Minibinder variants against an archaeal SRPBCC family protein

The target was an SRPBCC family protein from Archaea: MRGWPFYAENSVVIDAPKSEVWKSISSPGNLNDSHPFCQKNTVQNWPGEKSVDTLEYLNGFVVVRKFQTWDEGEGYSLMIGRDGGRQSFVEWSILEISESRSTLKIRVYPHLLSDWNRITASLAYLFYIRPKLKRYLFSVTRGFKWQIKNKKKIPRNHFGKHPWFS

The starting binder had this sequence: DDDLSPDQKDDFKIMFDLMLDDVNHALEDKDLSKEKRRILKSHRSFLRKNYGNDDVFIKAFIIHMLIMFYVYSN

Modelled complex:
């Protein structure tokens, strides 16, 4: 999404080493255990920069994740979207706070309205799209924190339903 | 606009889908006042009638934002 300045992001502090957070986000099928809006996460190819998986949301939407970069221990980036549809760029990164605490950050660069007039797109994005995506990312990041702490599959909609994904 | 690409037309349909998802989600609240419920149902009908219509989109979006602000305010 070259030249598109708009993104949504969220982050969470996890009481775990960077390596443990990496193990969590780099395990095949990890969305099944940690993503509160995941109905089913199916791996086609894993691990590394050529990874591909499928995410079905609770509301029945299905998207494919096609990984672009894979920085072992640090994070990764990917394109996400409906098969044959327009794609959004996503970055996942882990920042070490200490030997026992880390920050997981997820940033999404949505495709929606990217071809529109910048003023109109900015208003729709700032007042509608970004707040909704930030709430989505709040739930997703806390899903990984919860799963790492409890070592269990996170209950569906654990942090509440989302109008677009559940 | 009459000259929109297929991708741009799909973006409008996606935007209407997102607004309809918002409205349907809000209608699941059993504690909604009768007034708020009627407004949401009327808005939903408007969105369905004009589904994917780019000529109506800005009006639909402004109305949507005003209605959702009202519904979630106390």
């Amino acid at each position: 999404m070259r030249g598109w300045p708009f993104y949504a992001e969220n982050s969470v502090v996890i009481d775990a080493p960077k390596s443990e957070v990496w193990k969590s986000i780099s395990s095949p099928g990890n969305l099944n255990d940690s993503h509160p809006f995941c109905q089913k996460n199916t791996v086609q190819n894993w691990p590394g920069e050529k990874s591909v998986d499928t995410l079905e949301y609770l509301n029945g939407f299905v998207v494919v994740r096609k990984f672009q970069t894979w920085d072992e221990g640090e994070g990764y980036s990917l394109m996400i979207g409906r098969d044959g549809g327009r794609q959004s760029f996503v970055e996942w990164s882990i920042l070490e706070i200490s030997e026992s605490r880390s920050t997981l950050k997820i940033r999404v660069y949505p495709h929606l309205l990217s071809d529109w007039n910048r003023i109109t797109a900015s208003l729709a994005y700032l007042f509608y799209i970004r707040p909704k995506l930030k709430r989505y990312l709040f739930s997703v990041t806390r899903g990984f924190k919860w799963q790492i702490k409890n070592k269990k599959k996170i209950p569906r909609n654990h942090f509440g339903k989302h109008p677009w994904f559940s | 606009d009459d000259d929109l690409s297929p991708d741009q037309k799909d973006d409008f349909k996606i935007m209407f889908d997102l607004m309809l998802d918002d409205v349907n989600h809000a209608l699941e609240d059993k504690d909604l006042s009768k007034e708020k419920r009627r407004i949401l149902k009327s808005h939903r009908s408007f969105l369905r009638k004009n589904y994917g219509n780019d000529d109506v989109f800005i009006k639909a979006f402004i109305i949507h934002m005003l209605i959702m602000f009202y519904v979630y305010s106390n």

Every structure and outcome here came from computed predictions, and none was measured.

The first variant changed L to E at position 18, in the binder's first helix. The leucine had rested against the target's W164, with backbone hydrogen bonds to that residue and Y128. The edit weakened predicted binding, and no reliable placement on the target emerged. Burying a charge beside aromatic rings was probably costly. The starting binder remained the parent sequence, the one on which further edits were made.

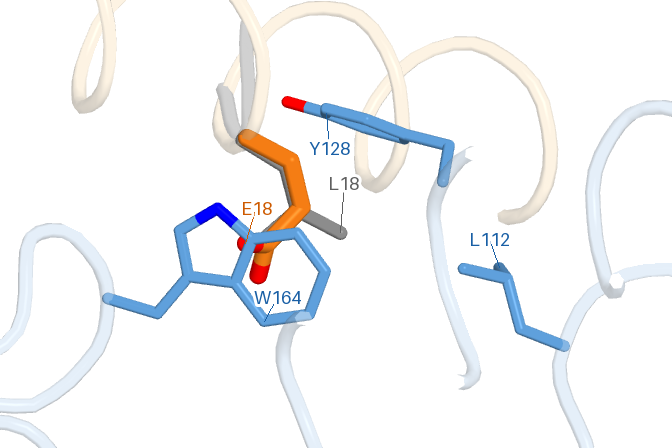
L to E at position 18, overlaid on the parent's pose, with the old side chain gray, the new one orange, and target L112, Y128 and W164 blue. The close-ups each come from a single predicted structure, whose polar contacts are dashed; the text goes by what most predictions agree on, which may be fewer bonds.

Next came D to I at position 21 and E to D at position 28. The old residue 21 had grazed the target's P163 and W164, and residue 28 its K161. Computationally, this variant bound less well than the parent sequence and was dropped. I21 leaned on target P163, D28 had no lasting partner, and binder L18 lost its backbone hydrogen bond to W164. Other contacts formed, however, so the cause was unclear.

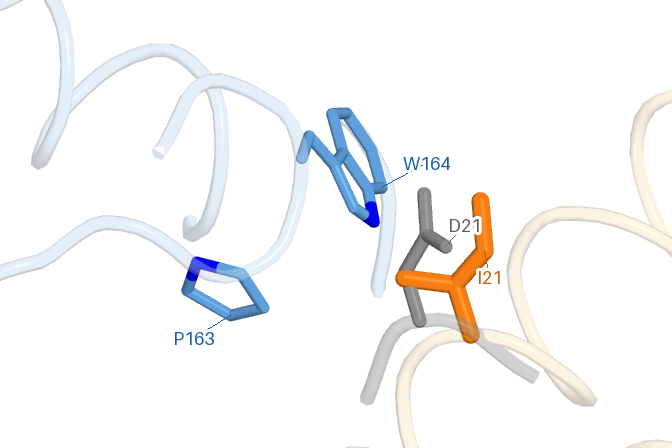
D to I at position 21, beside target P163 and W164.

In the third helix, F to R at position 61 replaced a ring that had lain against the target's A124 and Y128. The predicted outcome was a steep decline in binding, with no dependable pose. That stretch of target helix likely needed a nonpolar partner, a role for which charged arginine is poorly suited.

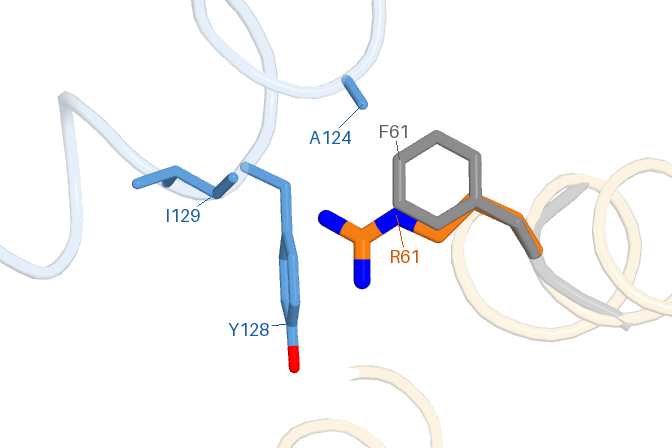
F to R at position 61, overlaid on the parent's pose near target A124, Y128 and I129.

Another variant paired D to I at position 22 with E to N at position 28. D22 had packed against and hydrogen-bonded to the target's Y128 and formed a salt bridge with its K132, while E28 had only brushed K161. With these edits, modelled affinity fell sharply, and the binder could not be placed with confidence. Losing the aspartate's polar bonds seemed the likelier cause, though the edits were not separated.

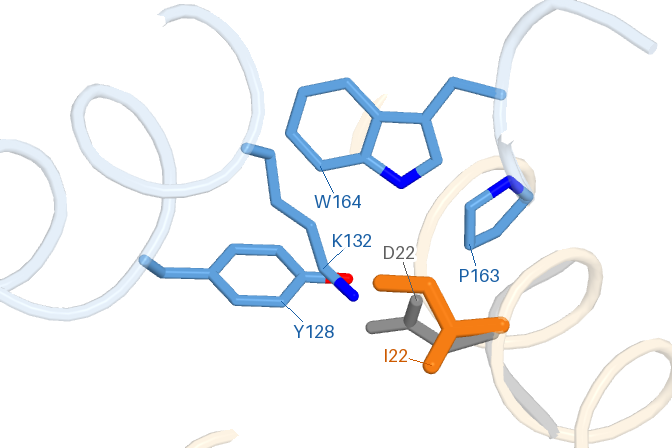
D to I at position 22, overlaid on the parent's pose near target Y128 and K132.

The same partner of target Y128 and K132 was then edited alone, D to P at position 22. Of the two binders, the parent sequence was predicted to be far the better, and the variant had no convincing pose. Proline removes the charge and also tends to disrupt a helix, and either could have mattered.

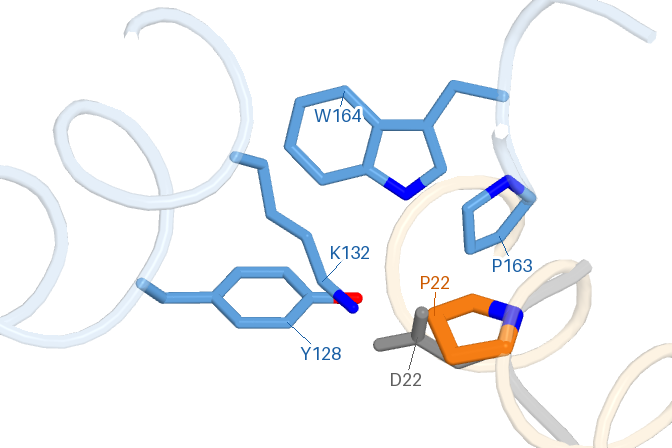
D to P at position 22, overlaid on the parent's pose near target Y128 and K132.

D to M at position 21 replaced the aspartate that had skimmed the target's P163 and W164. This edit greatly improved predicted binding. The methionine settled against W164 and the target's own F61. Nearby, binder L18 gained packing on target Y128, M19 a backbone hydrogen bond to it, and D22 a hydrogen bond to W164. A long, flexible side chain apparently reached an aromatic surface that the short acid could not use. This variant became the parent sequence.

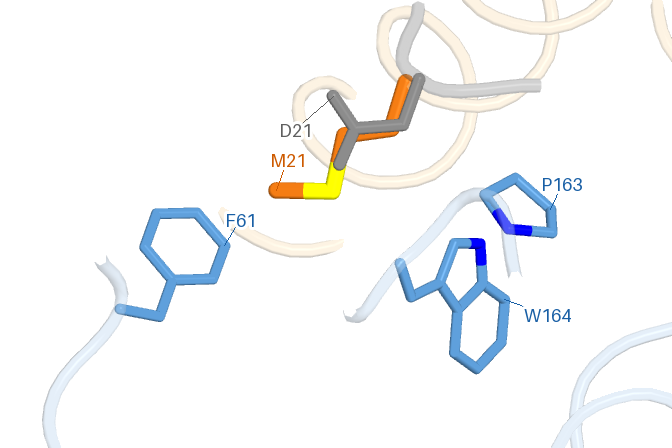
D to M at position 21, with target F61, P163 and W164.

Near the binder's amino terminus came D to G at position 3 and D to N at position 7. D3 had made no lasting contact, while D7 had lain against the target's R86, close to the like charge of its D115. In the computation, the variant compared favorably with the parent sequence, and both edits were kept. N7 hydrogen-bonded to D115 and made a backbone hydrogen bond with R86, which also gained a salt bridge from binder D10. G3 stayed unengaged, so relief of repulsion at position 7 was a plausible explanation, though not one tested alone.

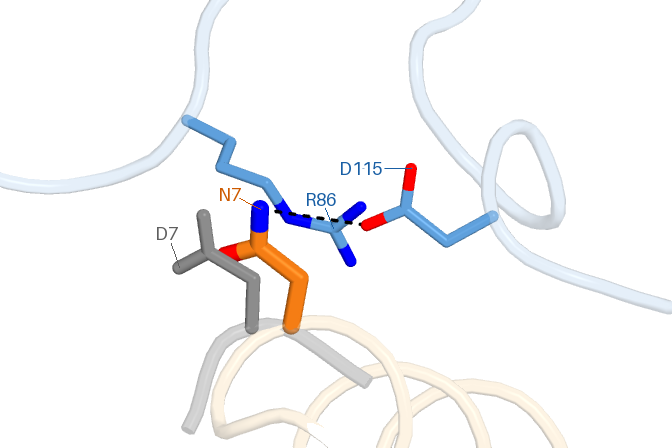
D to N at position 7, with target R86 and D115.

The next edit was M to K at position 21, where methionine had been resting on the target's W164. The outcome for predicted binding was essentially no change, and methionine stayed. Lysine lay against the same ring, suggesting that its long hydrocarbon stem could do the same job.

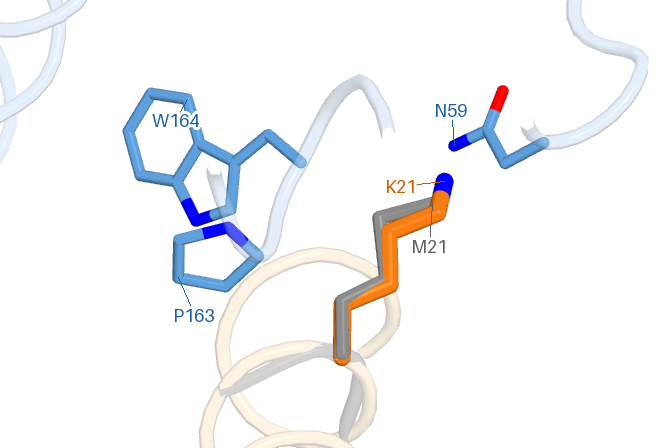
M to K at position 21, with target N59, P163 and W164.

S to N at position 5 came together with F to I at position 12. The serine, in a loop, had scarcely reached the target's D115, and the phenylalanine had pressed on its W116. With this pair, predicted affinity rose, and the variant became the parent sequence. N5 hydrogen-bonded to D115, I12 kept the contact with W116, and binder M65 gained packing on target F127. Asparagine's longer reach, isoleucine's fit or both may have helped.

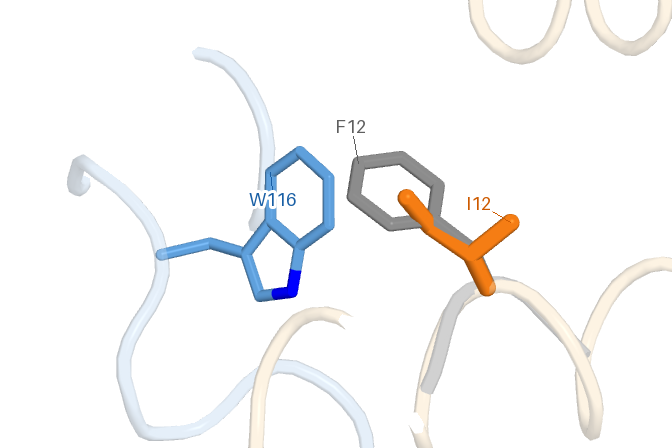
F to I at position 12, beside target W116.

D to E at position 11 lengthened a well-connected side chain. The aspartate had formed a salt bridge with the target's R86, hydrogen-bonded to its W116 and L113 backbone, and nestled against L112, L113 and W116. Between parent sequence and variant, the prediction strongly favored the parent. Glutamate kept most of these interactions but came close to the negative charge of target D115, and binder N7 lost its backbone hydrogen bond to R86. The site seemed to select for length as well as charge.

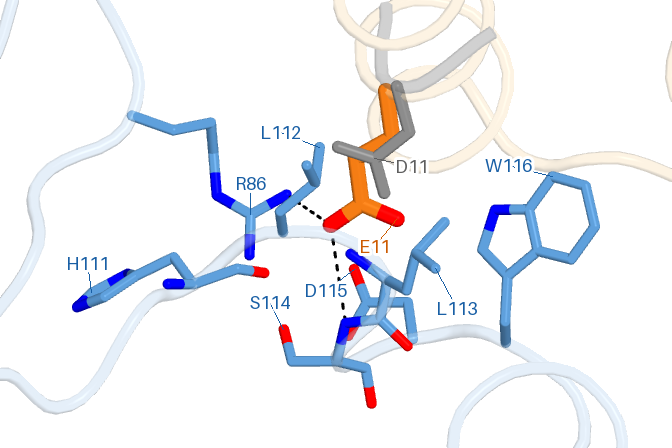
D to E at position 11, with target R86, L112, L113, D115 and W116.

Then came N to R at position 5, where asparagine had hydrogen-bonded to target D115, and I to Q at position 58, where isoleucine had grazed target T120. These edits weakened modelled binding and were not kept. Neither new residue held a contact, and the hydrogen bonds from binder N7 to D115 and binder D11 to W116 disappeared. The grip on that target loop may have loosened, and offering D115 an opposite charge produced no salt bridge.

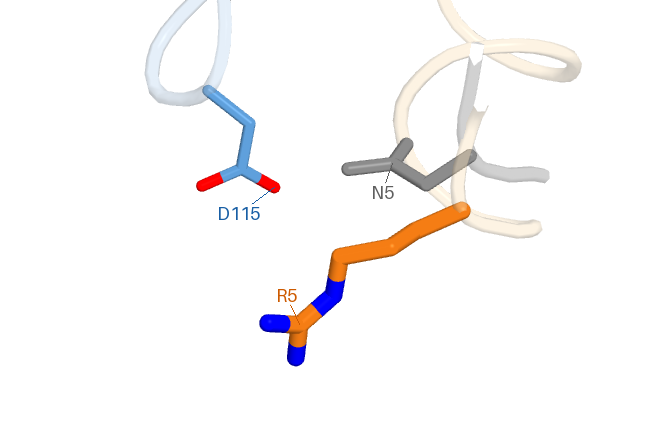
N to R at position 5, with target D115.

I to E at position 12 was combined with D to F at position 22. I12 had touched the target's W116, and D22 had bonded to its Y128, K132 and W164. Computationally, the variant bound much less favorably than the parent sequence, without a trustworthy pose. One edit put charge at a nonpolar contact and the other removed polar bonds, so either might have been responsible.

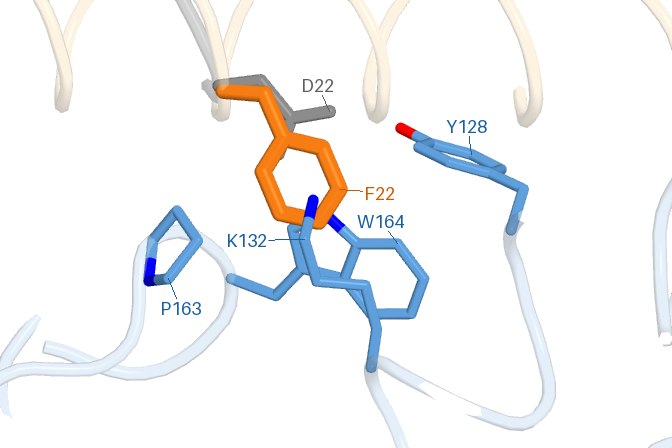
D to F at position 22, overlaid on the parent's pose near target Y128, K132 and W164.

The binder next received D to V at position 11 and H to F at position 25. D11 had bonded to the target's R86, L113 and W116, and H25 had rested on its K161 and P163. The predicted result was a decline in binding, so the parent sequence stood. F25 kept the histidine's contacts and added target H162. V11 still touched R86, L112 and W116, but had no salt bridge or hydrogen bonds, a loss that probably outweighed any added packing.

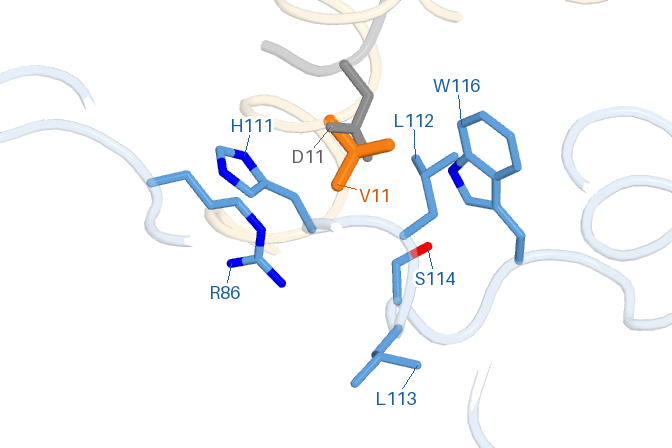
D to V at position 11, with target R86, L112, L113 and W116.

Another variant carried D to E at position 10 and N to D at position 24. D10 had formed a salt bridge with target R86, and N24 had no regular partner. With these edits, expected affinity stayed about where it was, and neither was adopted. E10 preserved the bridge and D24 remained unengaged. Position 10 seemed more tolerant of a longer acid than position 11.

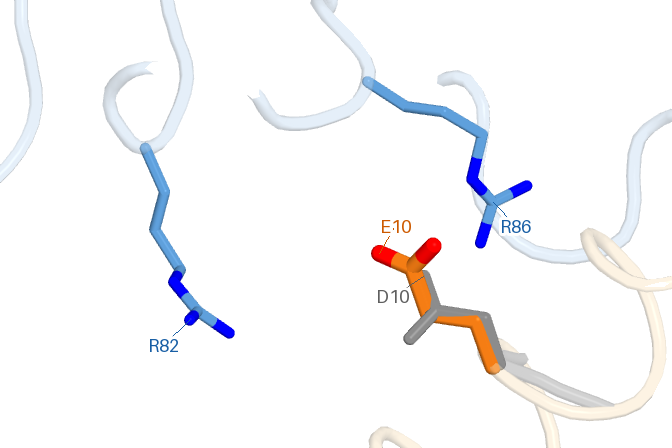
D to E at position 10, with target R82 and R86.

D to W at position 11 and M to F at position 21 replaced the aspartate bonded to target R86, L113 and W116 and the methionine lying on target W164. Of the two sequences, the parent was the better predicted binder by a wide margin. F21 met the target's F61 and W164, but W11 merely packed against R86 and L112, and binder N7 lost its hold on R86 and D115. The bulky tryptophan most likely broke up this polar network, although it was not tried alone.

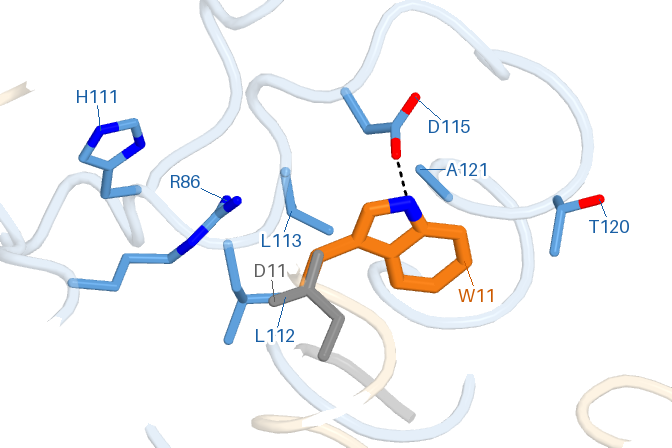
D to W at position 11, with target R86, L112, L113 and D115.

M to K at position 21 then returned alongside D to K at position 55. M21 had contacted target W164, whereas D55 had no steady partner. The pair had no appreciable effect on predicted binding, and the parent sequence was retained. K21 again lay on W164 and K55 stayed free, consistent with both positions tolerating a positive charge.

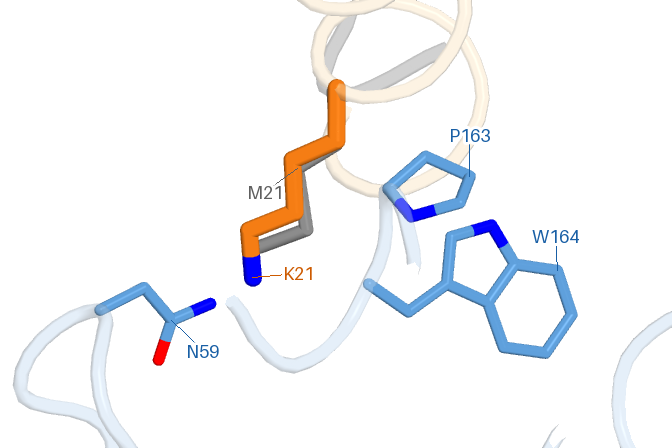
M to K at position 21, near target N59, P163 and W164.

L to H at position 18 was joined by D to M at position 22. Both original residues had engaged the target's Y128 and W164, and D22 had also paired with its K132. In the computation, this variant fared far worse than the parent sequence, and its placement was uncertain. The result echoed earlier edits at both positions, suggesting that leucine's nonpolar packing and aspartate's polar bonds were hard to replace.

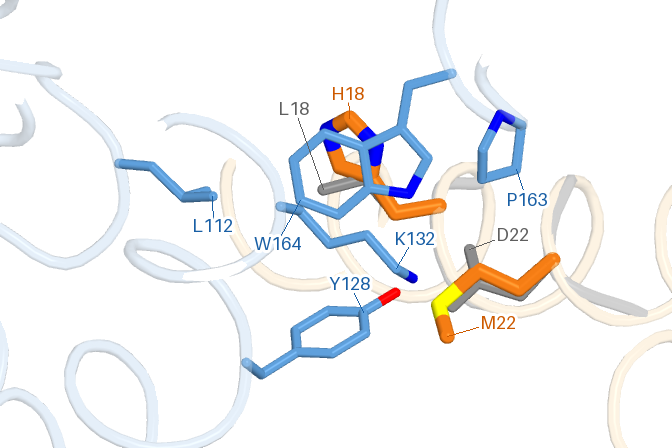
L to H at position 18 and D to M at position 22, overlaid on the parent's pose near target Y128, K132 and W164.

D to L at position 22 came with F to V at position 57. The aspartate had bonded to target Y128, K132 and W164, and the phenylalanine had leaned on target W116. The modelled outcome was a large decline in binding, with no reliable pose to inspect. Leucine could not supply the polar bonds, and the smaller valine may have fallen short of W116, but their shares of the loss were unknown.

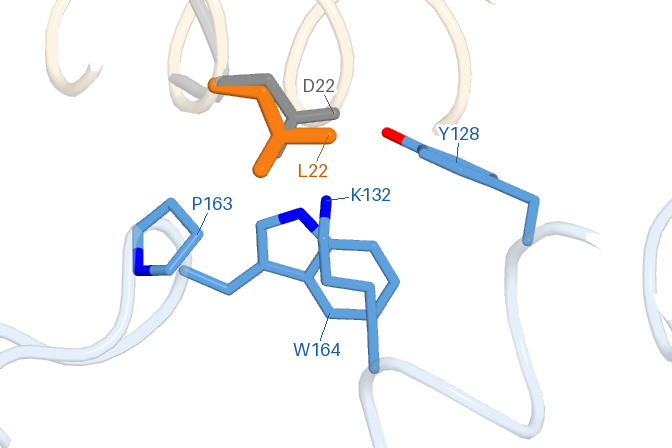
D to L at position 22, overlaid on the parent's pose near target Y128, K132 and W164.

The best design overall carried D to G at position 3, S to N at position 5, D to N at position 7, F to I at position 12 and D to M at position 21. It was predicted to bind far better than the start, with a confidently modelled interface.

Its sequence was: DDGLNPNQKDDIKIMFDLMLMDVNHALEDKDLSKEKRRILKSHRSFLRKNYGNDDVFIKAFIIHMLIMFYVYSN

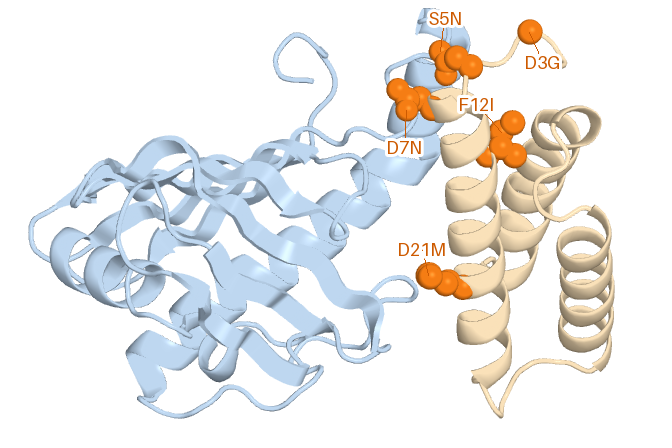
The final complex, with the target pale blue, the binder pale orange, and side chains that differ from the start as orange spheres.

So what did this target want? Around its R86 and its loop from L112 to W116, the predictions favored a precise polar fit: aspartate at binder position 11, either acid at 10, and asparagines at 5 and 7 facing target D115. Around its Y128, K132 and W164, they favored aspartate at binder position 22, leucine at 18, and a long, flexible side chain such as methionine or lysine at 21. Nonpolar packing completed the modelled interface, with binder F61 on target A124 and Y128, and binder I12 and F57 on target W116. The binder's I14, M15 and M65 also packed against the target but were never varied.

The predictions argued against charge at binder positions 18 and 61, against acids close to the target's D115, and against replacing the aspartates at 11 and 22. Every variant that altered either aspartate was predicted to bind worse, even when the edit at position 11 added only a single methylene group.